Side chains at the interface of a minibinder and a FeoA family protein

The starting design was a 94-residue helical minibinder, modelled with its first two helices against a FeoA family protein from Sporomusaceae.

Target sequence: MNKPLSQLVPGQAGKVSKITGNSAIQRRMVNMGLAVGTKVEVQKYAPLGDPIEIKLKGFNLSLRKAEAALIVADIAADTDNRRAG

Starting binder sequence: DLEFDLDGFDPESEYEFDYYMGIVAYAVDNVGKGDPRAERLLEVFDDLREIKFRIQMAKSKREKKRLKNRFKEILEENRELIETLLEEVRRRLQ

The predicted pose of the binder on its target:
Amino acid sequence: MNKPLSQLVPGQAGKVSKITGNSAIQRRMVNMGLAVGTKVEVQKYAPLGDPIEIKLKGFNLSLRKAEAALIVADIAADTDNRRAG
Amino acid sequence: DLEFDLDGFDPESEYEFDYYMGIVAYAVDNVGKGDPRAERLLEVFDDLREIKFRIQMAKSKREKKRLKNRFKEILEENRELIETLLEEVRRRLQ
Repeated sequence: MNKPLSQLVPGQAGKVSKITGNSAIQRRMVNMGLAVGTKVEVQKYAPLGDPIEIKLKGFNLSLRKAEAALIVADIAADTDNRRAG
Repeated sequence: DLEFDLDGFDPESEYEFDYYMGIVAYAVDNVGKGDPRAERLLEVFDDLREIKFRIQMAKSKREKKRLKNRFKEILEENRELIETLLEEVRRRLQ
């Protein structure tokens, strides 16, 4: 299931599958570590509903709602095989 | 109740950063469609966000202190812009 990060609730996690928007927006997201394939988890929404705090690579990053709407994540990121040999 | 204390703004506080950033997002949407002050404030907070992210990744107290000082320098360089627009948003939300 692919959803924009702005539609996830706190506690939901996923893997970035697509970043939309113009090239400037995409470069900003990638510079902050939001590349395709990155695992992200929504932590909380600020009281006004904006921004959205996510966790990636063990760090916190706040995204404006407009930015989060442009980042699509696959929320079925966990696989059946949890054992990594 | 919107309260602003830029001198007390802790670069490591997720709550304070999100509080101000939410106000900035509101300013962009409501104070000025195409207002260069609102667009400039977005750029300022984009820079602050990157520094805040780097503070989390800093591997030494010296690097972290340097980044915190840079965060505060940016706030001071843009104080008038920040305070003016935050106060305007405060009025509109109350």

Helix 1 lay over the target's P51, N60 and S62. Helix 2 ran from the target's charged R28, R64 and E67 to a hydrophobic patch around M32, F59 and L61. All structures and outcomes here were computed rather than measured, so every statement about binding is a prediction from a modelled interface. Each mutant was made from, and compared with, the best design so far, called the parent. Edits always refer to binder residues.

The first mutant carried M57Y, on helix 2, where the methionine rested against the target's F59. The edit was predicted to be neutral. The tyrosine also lay against F59, suggesting that either large side chain could cover that ring. The parent kept its methionine.

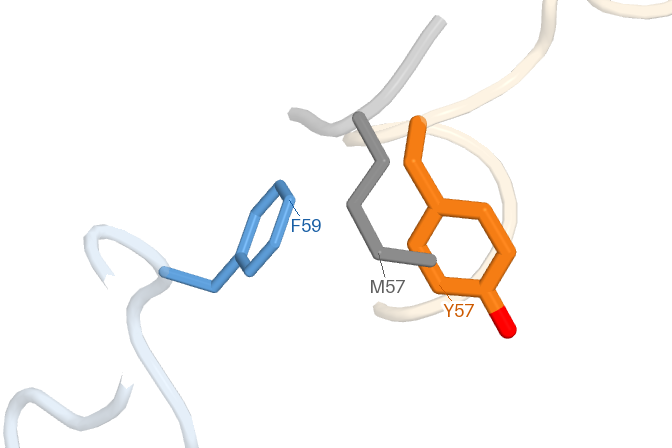
M57Y beside the target's F59, with the old side chain in gray, the new one in orange and the target in blue. Only one of the repeated predictions is pictured each time, with dashes for its possible hydrogen bonds; the text follows the consensus of the predictions, so the two can differ.

The next mutant combined E14Q, R49L and F53L. E14 on helix 1 hydrogen-bonded to the target's N60. On helix 2, R49 touched target M32 and L61, hydrogen-bonded to the S62 backbone and formed a salt bridge with E67, while F53 contacted target M32, L56, F59, N60 and L61. Predicted affinity fell sharply. Q14 bonded to target S62 instead, L49 reached only L61, and L53 only M32 and L61. Leucine's shorter reach and lack of polar groups probably mattered, though the edits could not be separated.

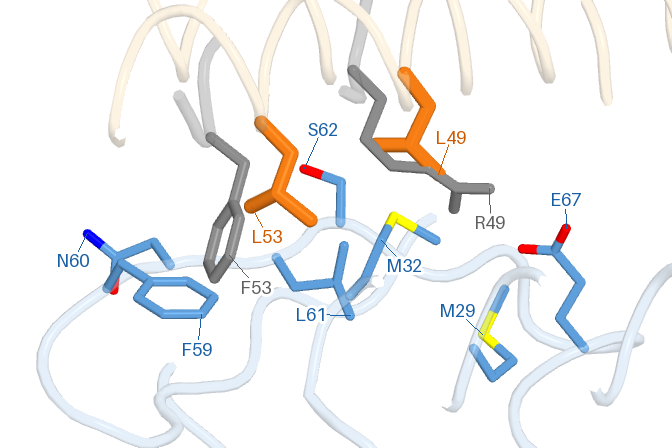
R49L and F53L near target M32, F59, L61, S62 and E67.

F17Y, M21F and R49G came together. On helix 1, F17 touched the target's S62 and M21 its P51 and R64; R49 paired with target E67. This mutant was expected to be a much weaker binder. Both new rings kept the old partners, but G49 made no lasting contact, making the loss of arginine the likeliest cause.

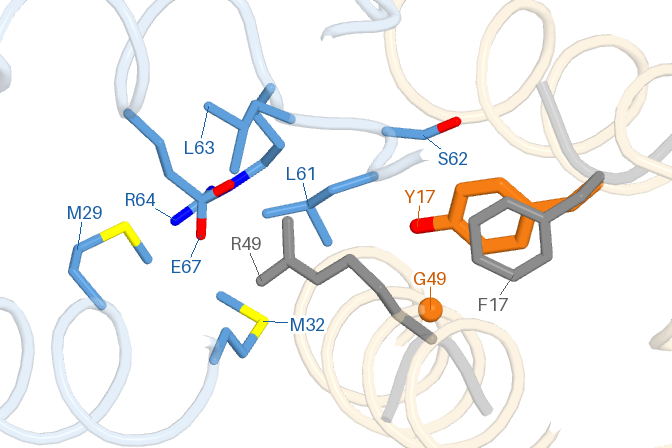
R49G and F17Y with target M32, L61, S62, R64 and E67.

D18H replaced a helix 1 aspartate that touched the target's P51 and hydrogen-bonded to S62, close to the like-charged E53. The edit was predicted to be strongly deleterious. Yet histidine kept the S62 bond, added one to the target's A46 backbone and touched A46, P51, I52 and E53. These contacts did not explain the result, a reminder that touching more residues need not help.

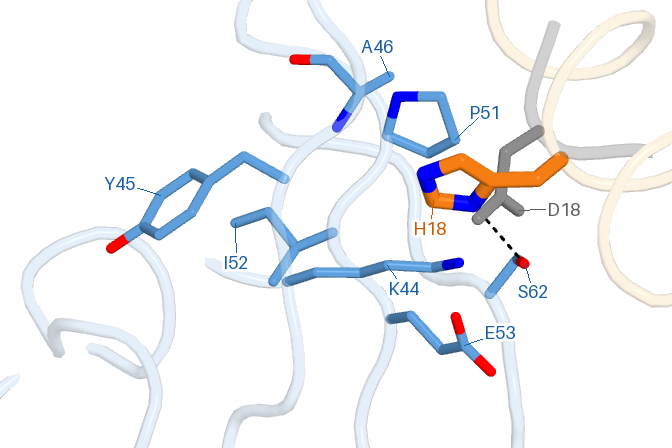
D18H among target K44, A46, P51, E53 and S62.

D46Q, F53I and Q56V all lay on helix 2. D46 formed salt bridges with the target's R28 and R64, F53 covered the hydrophobic patch, and Q56 touched target F59 and hydrogen-bonded to the N60 backbone. Together the edits were expected to hurt. Q46 merely leaned on R28, I53 lost L56 and N60, and V56 only grazed G58 and F59. Short, branched side chains may have filled this surface poorly, but no edit could be singled out.

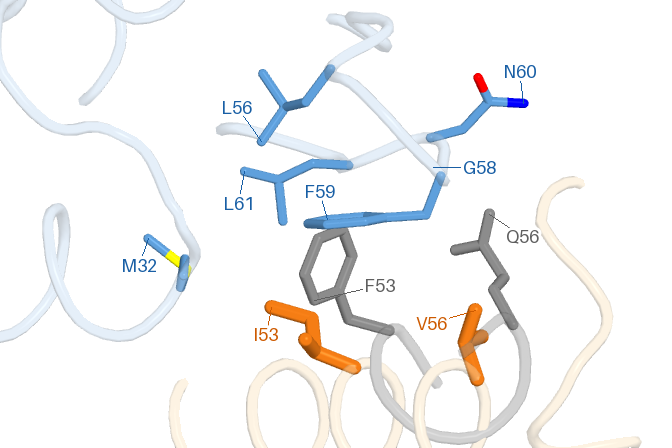
F53I and Q56V facing target M32, L56, F59, N60 and L61.

Another mutant joined M21Q, F53R and Q56N, changing the binder's contacts with target P51 and R64, the hydrophobic patch and the N60 backbone, respectively. Predicted affinity dropped steeply. The complex could not be modelled reliably, so no new contacts could be read. A charge facing the hydrophobic patch was one plausible cause.

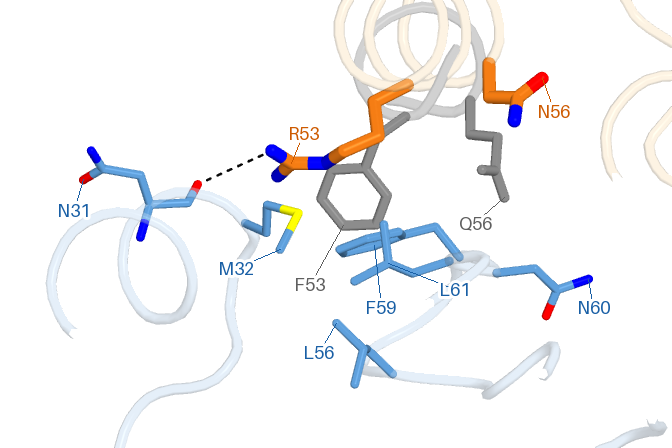
F53R and Q56N with target M32, F59, N60 and L61.

E14D, D18E and R49L altered the residues that hydrogen-bonded to the target's N60, S62 and S62 backbone, respectively. The combination was predicted to be highly deleterious. Again no dependable binding arrangement emerged. R49L had already appeared in a mutant that fared badly, but changing D18 had also been costly, so either could have contributed.

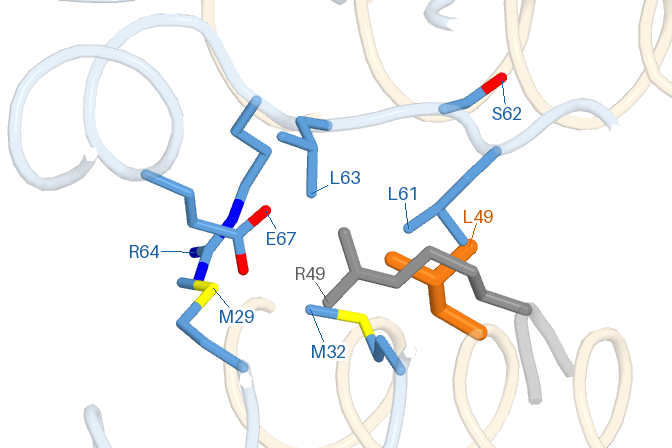
R49L near target M32, L61, S62 and E67.

F53D, on its own, replaced the ring that spanned the target's M32, L56, F59, N60 and L61. It was expected to hurt greatly. The aspartate only brushed N60 and L61. A small, charged side chain presumably left the patch uncovered, and burying a carboxylate without a partner is costly.

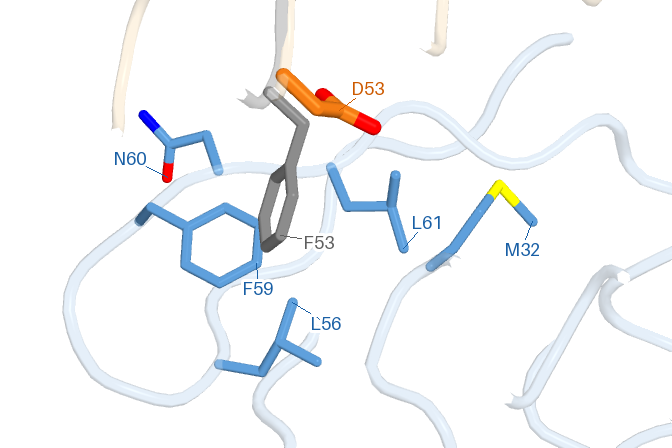
F53D at the target patch of M32, L56, F59, N60 and L61.

E14K, L42D and Q56L changed two residues bonded to the target's N60, along with a helix 2 leucine that lay against its R64. Predicted affinity was about unchanged, and the parent stayed. K14 lost steady contact and L56 scarcely reached N60, but D42 formed a salt bridge with R64. Elsewhere, binder L2 and Y15 met the target's L48 and P47, while binder F17 and D18 let go of S62. Gains and losses may have cancelled.

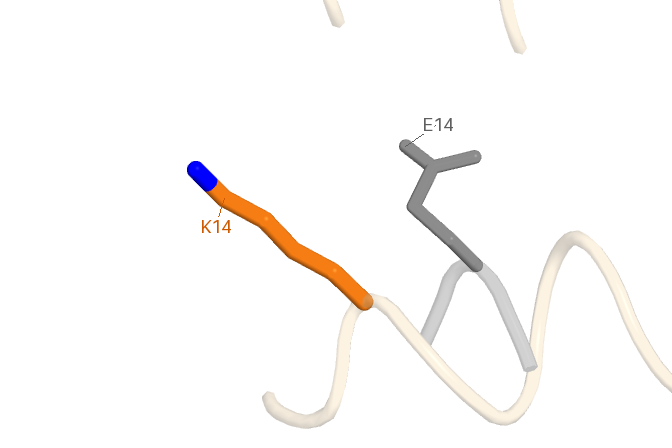
E14K, with the old binder laid onto the new pose and no target residue close enough to be drawn.

M21Q was then combined with E73D and E76L. M21 touched the target's P51 and R64, whereas the two helix 3 glutamates had no regular partner. The mutant was expected to be a weaker binder. Q21 kept both contacts and added a hydrogen bond to R64, the helix 3 positions stayed out of contact, and binder F17 lost target S62. The contacts offered no clear explanation.

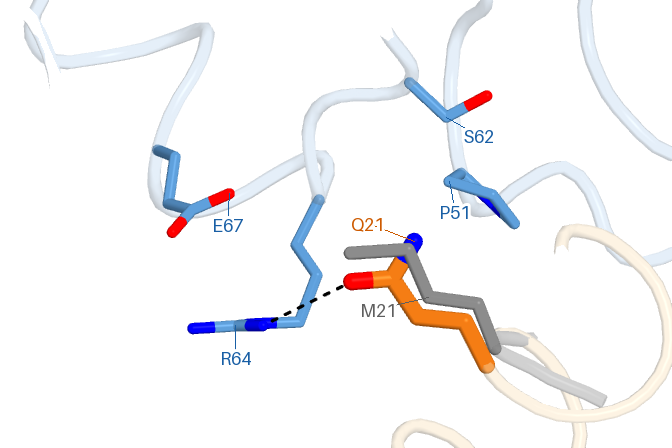
M21Q beside target P51, S62, R64 and E67.

M21F, R49Q and M57R replaced binder residues whose main target partners were P51, E67 and F59, respectively. Predicted affinity fell a long way. F21 and R57 kept the old contacts, and Q49 retained target M32, L61 and the S62 backbone bond, but lost the salt bridge to E67. That pointed to arginine's charge as important, although position 49 was never changed alone.

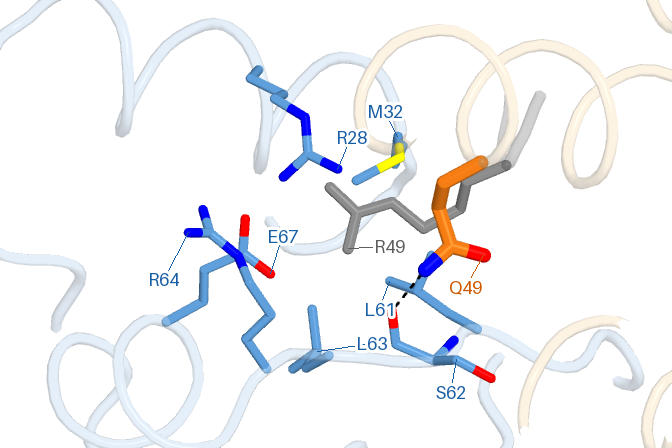
R49Q with target R28, M32, L61, S62 and E67.

E14D alone shortened the acid that hydrogen-bonded to the target's N60 near E53. It was expected neither to help nor to hurt, and was not kept. Aspartate preserved the bond and remained near E53. Length seemed to matter little here, which cast suspicion on D18E and R49L in the earlier mutant containing E14D.

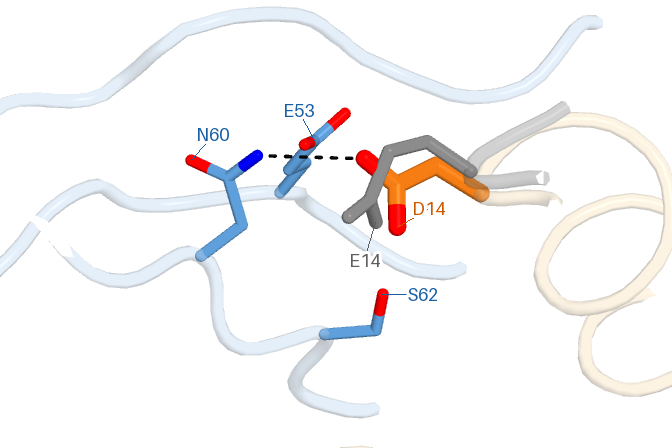
E14D next to target E53, N60 and S62.

D46G, Q56Y and L93F were made together. D46 paired with the target's R28 and R64, Q56 bonded to its N60 backbone, and L93 on helix 3 had no steady contact. The set was predicted to be deleterious. G46 reached R28 only through its backbone, Y56 bonded to the target's G58 backbone instead of N60, and F93 touched L48. Binder M57 also lost target F59. The helix 2 changes may have outweighed the new contact, and glycine tends to destabilize helices.

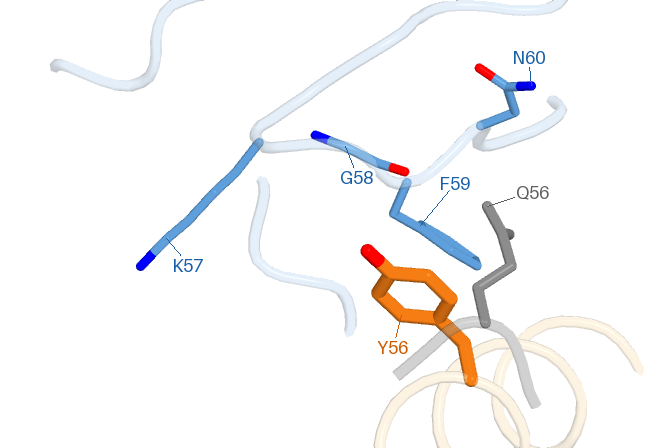
Q56Y near target K57, G58, F59 and N60.

Q56H changed only the glutamine that touched the target's F59 and N60 and bonded to the N60 backbone. Predicted affinity fell. Histidine contacted F59 alone, and binder M57 again lost F59. Since the Q56L mutant had lost the same hydrogen bond without a net cost, the ring's disturbance of its neighbor may have been part of the penalty.

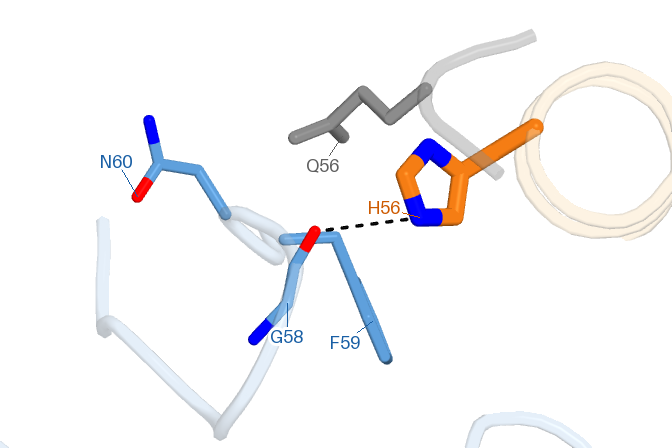
Q56H beside target G58, F59 and N60.

A25S, A27L and D46F followed. On helix 1, A25 skimmed the target's D50 and R64, and A27 had no steady contact. D46 bridged target R28 and R64 but sat near the like-charged E67. This mutant was expected to be a stronger binder and became the parent. S25 touched D50 and hydrogen-bonded to R64, L27 stayed out of contact, and F46 lay against R28, R64 and E67. Binder D29 gained a salt bridge to R64. Unlike glutamine or glycine, phenylalanine offered the arginines a broad aromatic face, while R64 found other polar partners. That may explain the gain, but the credit belonged to the edits jointly.

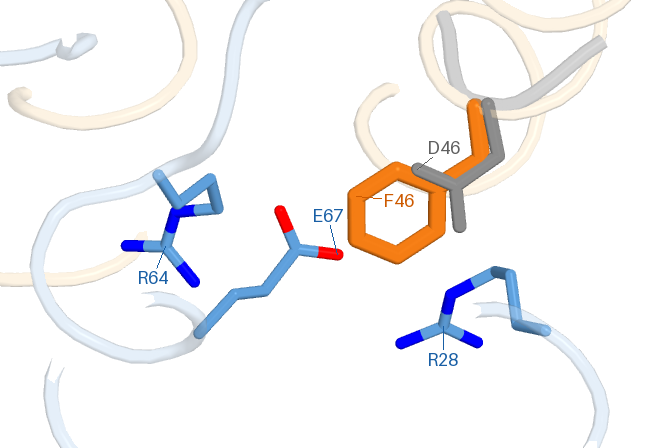
D46F among target R28, R64 and E67.

F17K, made on this new parent, replaced the helix 1 ring that touched the target's S62. Predicted affinity rose, and the edit was kept. The lysine had no persistent target contact. However, binder D18 left P51 and gained a salt bridge with target K44, binder L2 and Y15 met target L48 and P47, and binder E14 no longer sat near the target's acidic E53. The benefit seemed indirect, perhaps from helix 1 settling differently once the ring was gone.

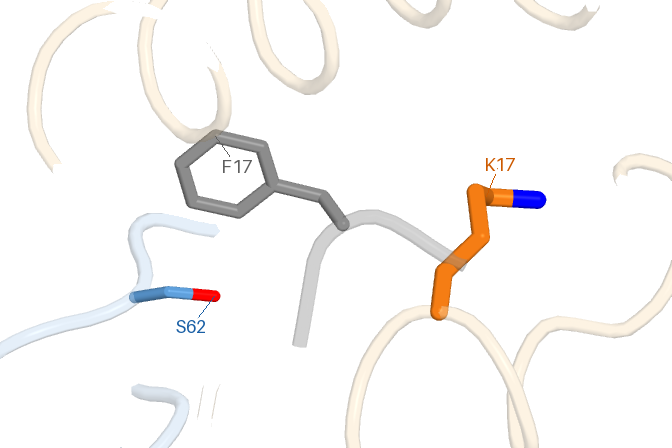
F17K near the target's S62.

That mutant was the best design overall. It carried F17K, A25S, A27L and D46F, and was expected to be a much stronger binder than the starting design, with a confidently modelled interface.

Final binder sequence: DLEFDLDGFDPESEYEKDYYMGIVSYLVDNVGKGDPRAERLLEVFFDLREIKFRIQMAKSKREKKRLKNRFKEILEENRELIETLLEEVRRRLQ

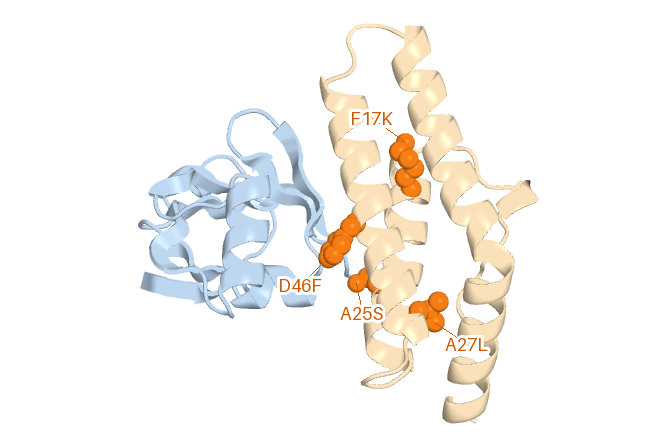
The final complex, with the target in pale blue, the binder in pale orange and side chains that differ from the start as orange spheres.

On helix 2, the predictions favored arginine at binder position 49, reaching across target M32 and L61 to the S62 backbone and E67. They favored phenylalanine at 53 against the hydrophobic patch, although in the final model it touched only F59, and glutamine at 56 for the N60 backbone. Around the target's R28 and R64, they favored the combination containing an aromatic residue at 46 and serine at 25, with binder D29 supplying the counter-charge to R64.

On helix 1, the predictions favored aspartate at 18 near target K44 and lysine over phenylalanine at 17, with binder L2, Y15 and Y19 resting on the target's P47 and L48 loop. Binder positions 14 and 57 tolerated conservative changes. The predictions argued against an acid at 53, histidine at 18 or 56 and, on the evidence of combined edits, any of the tested replacements for R49.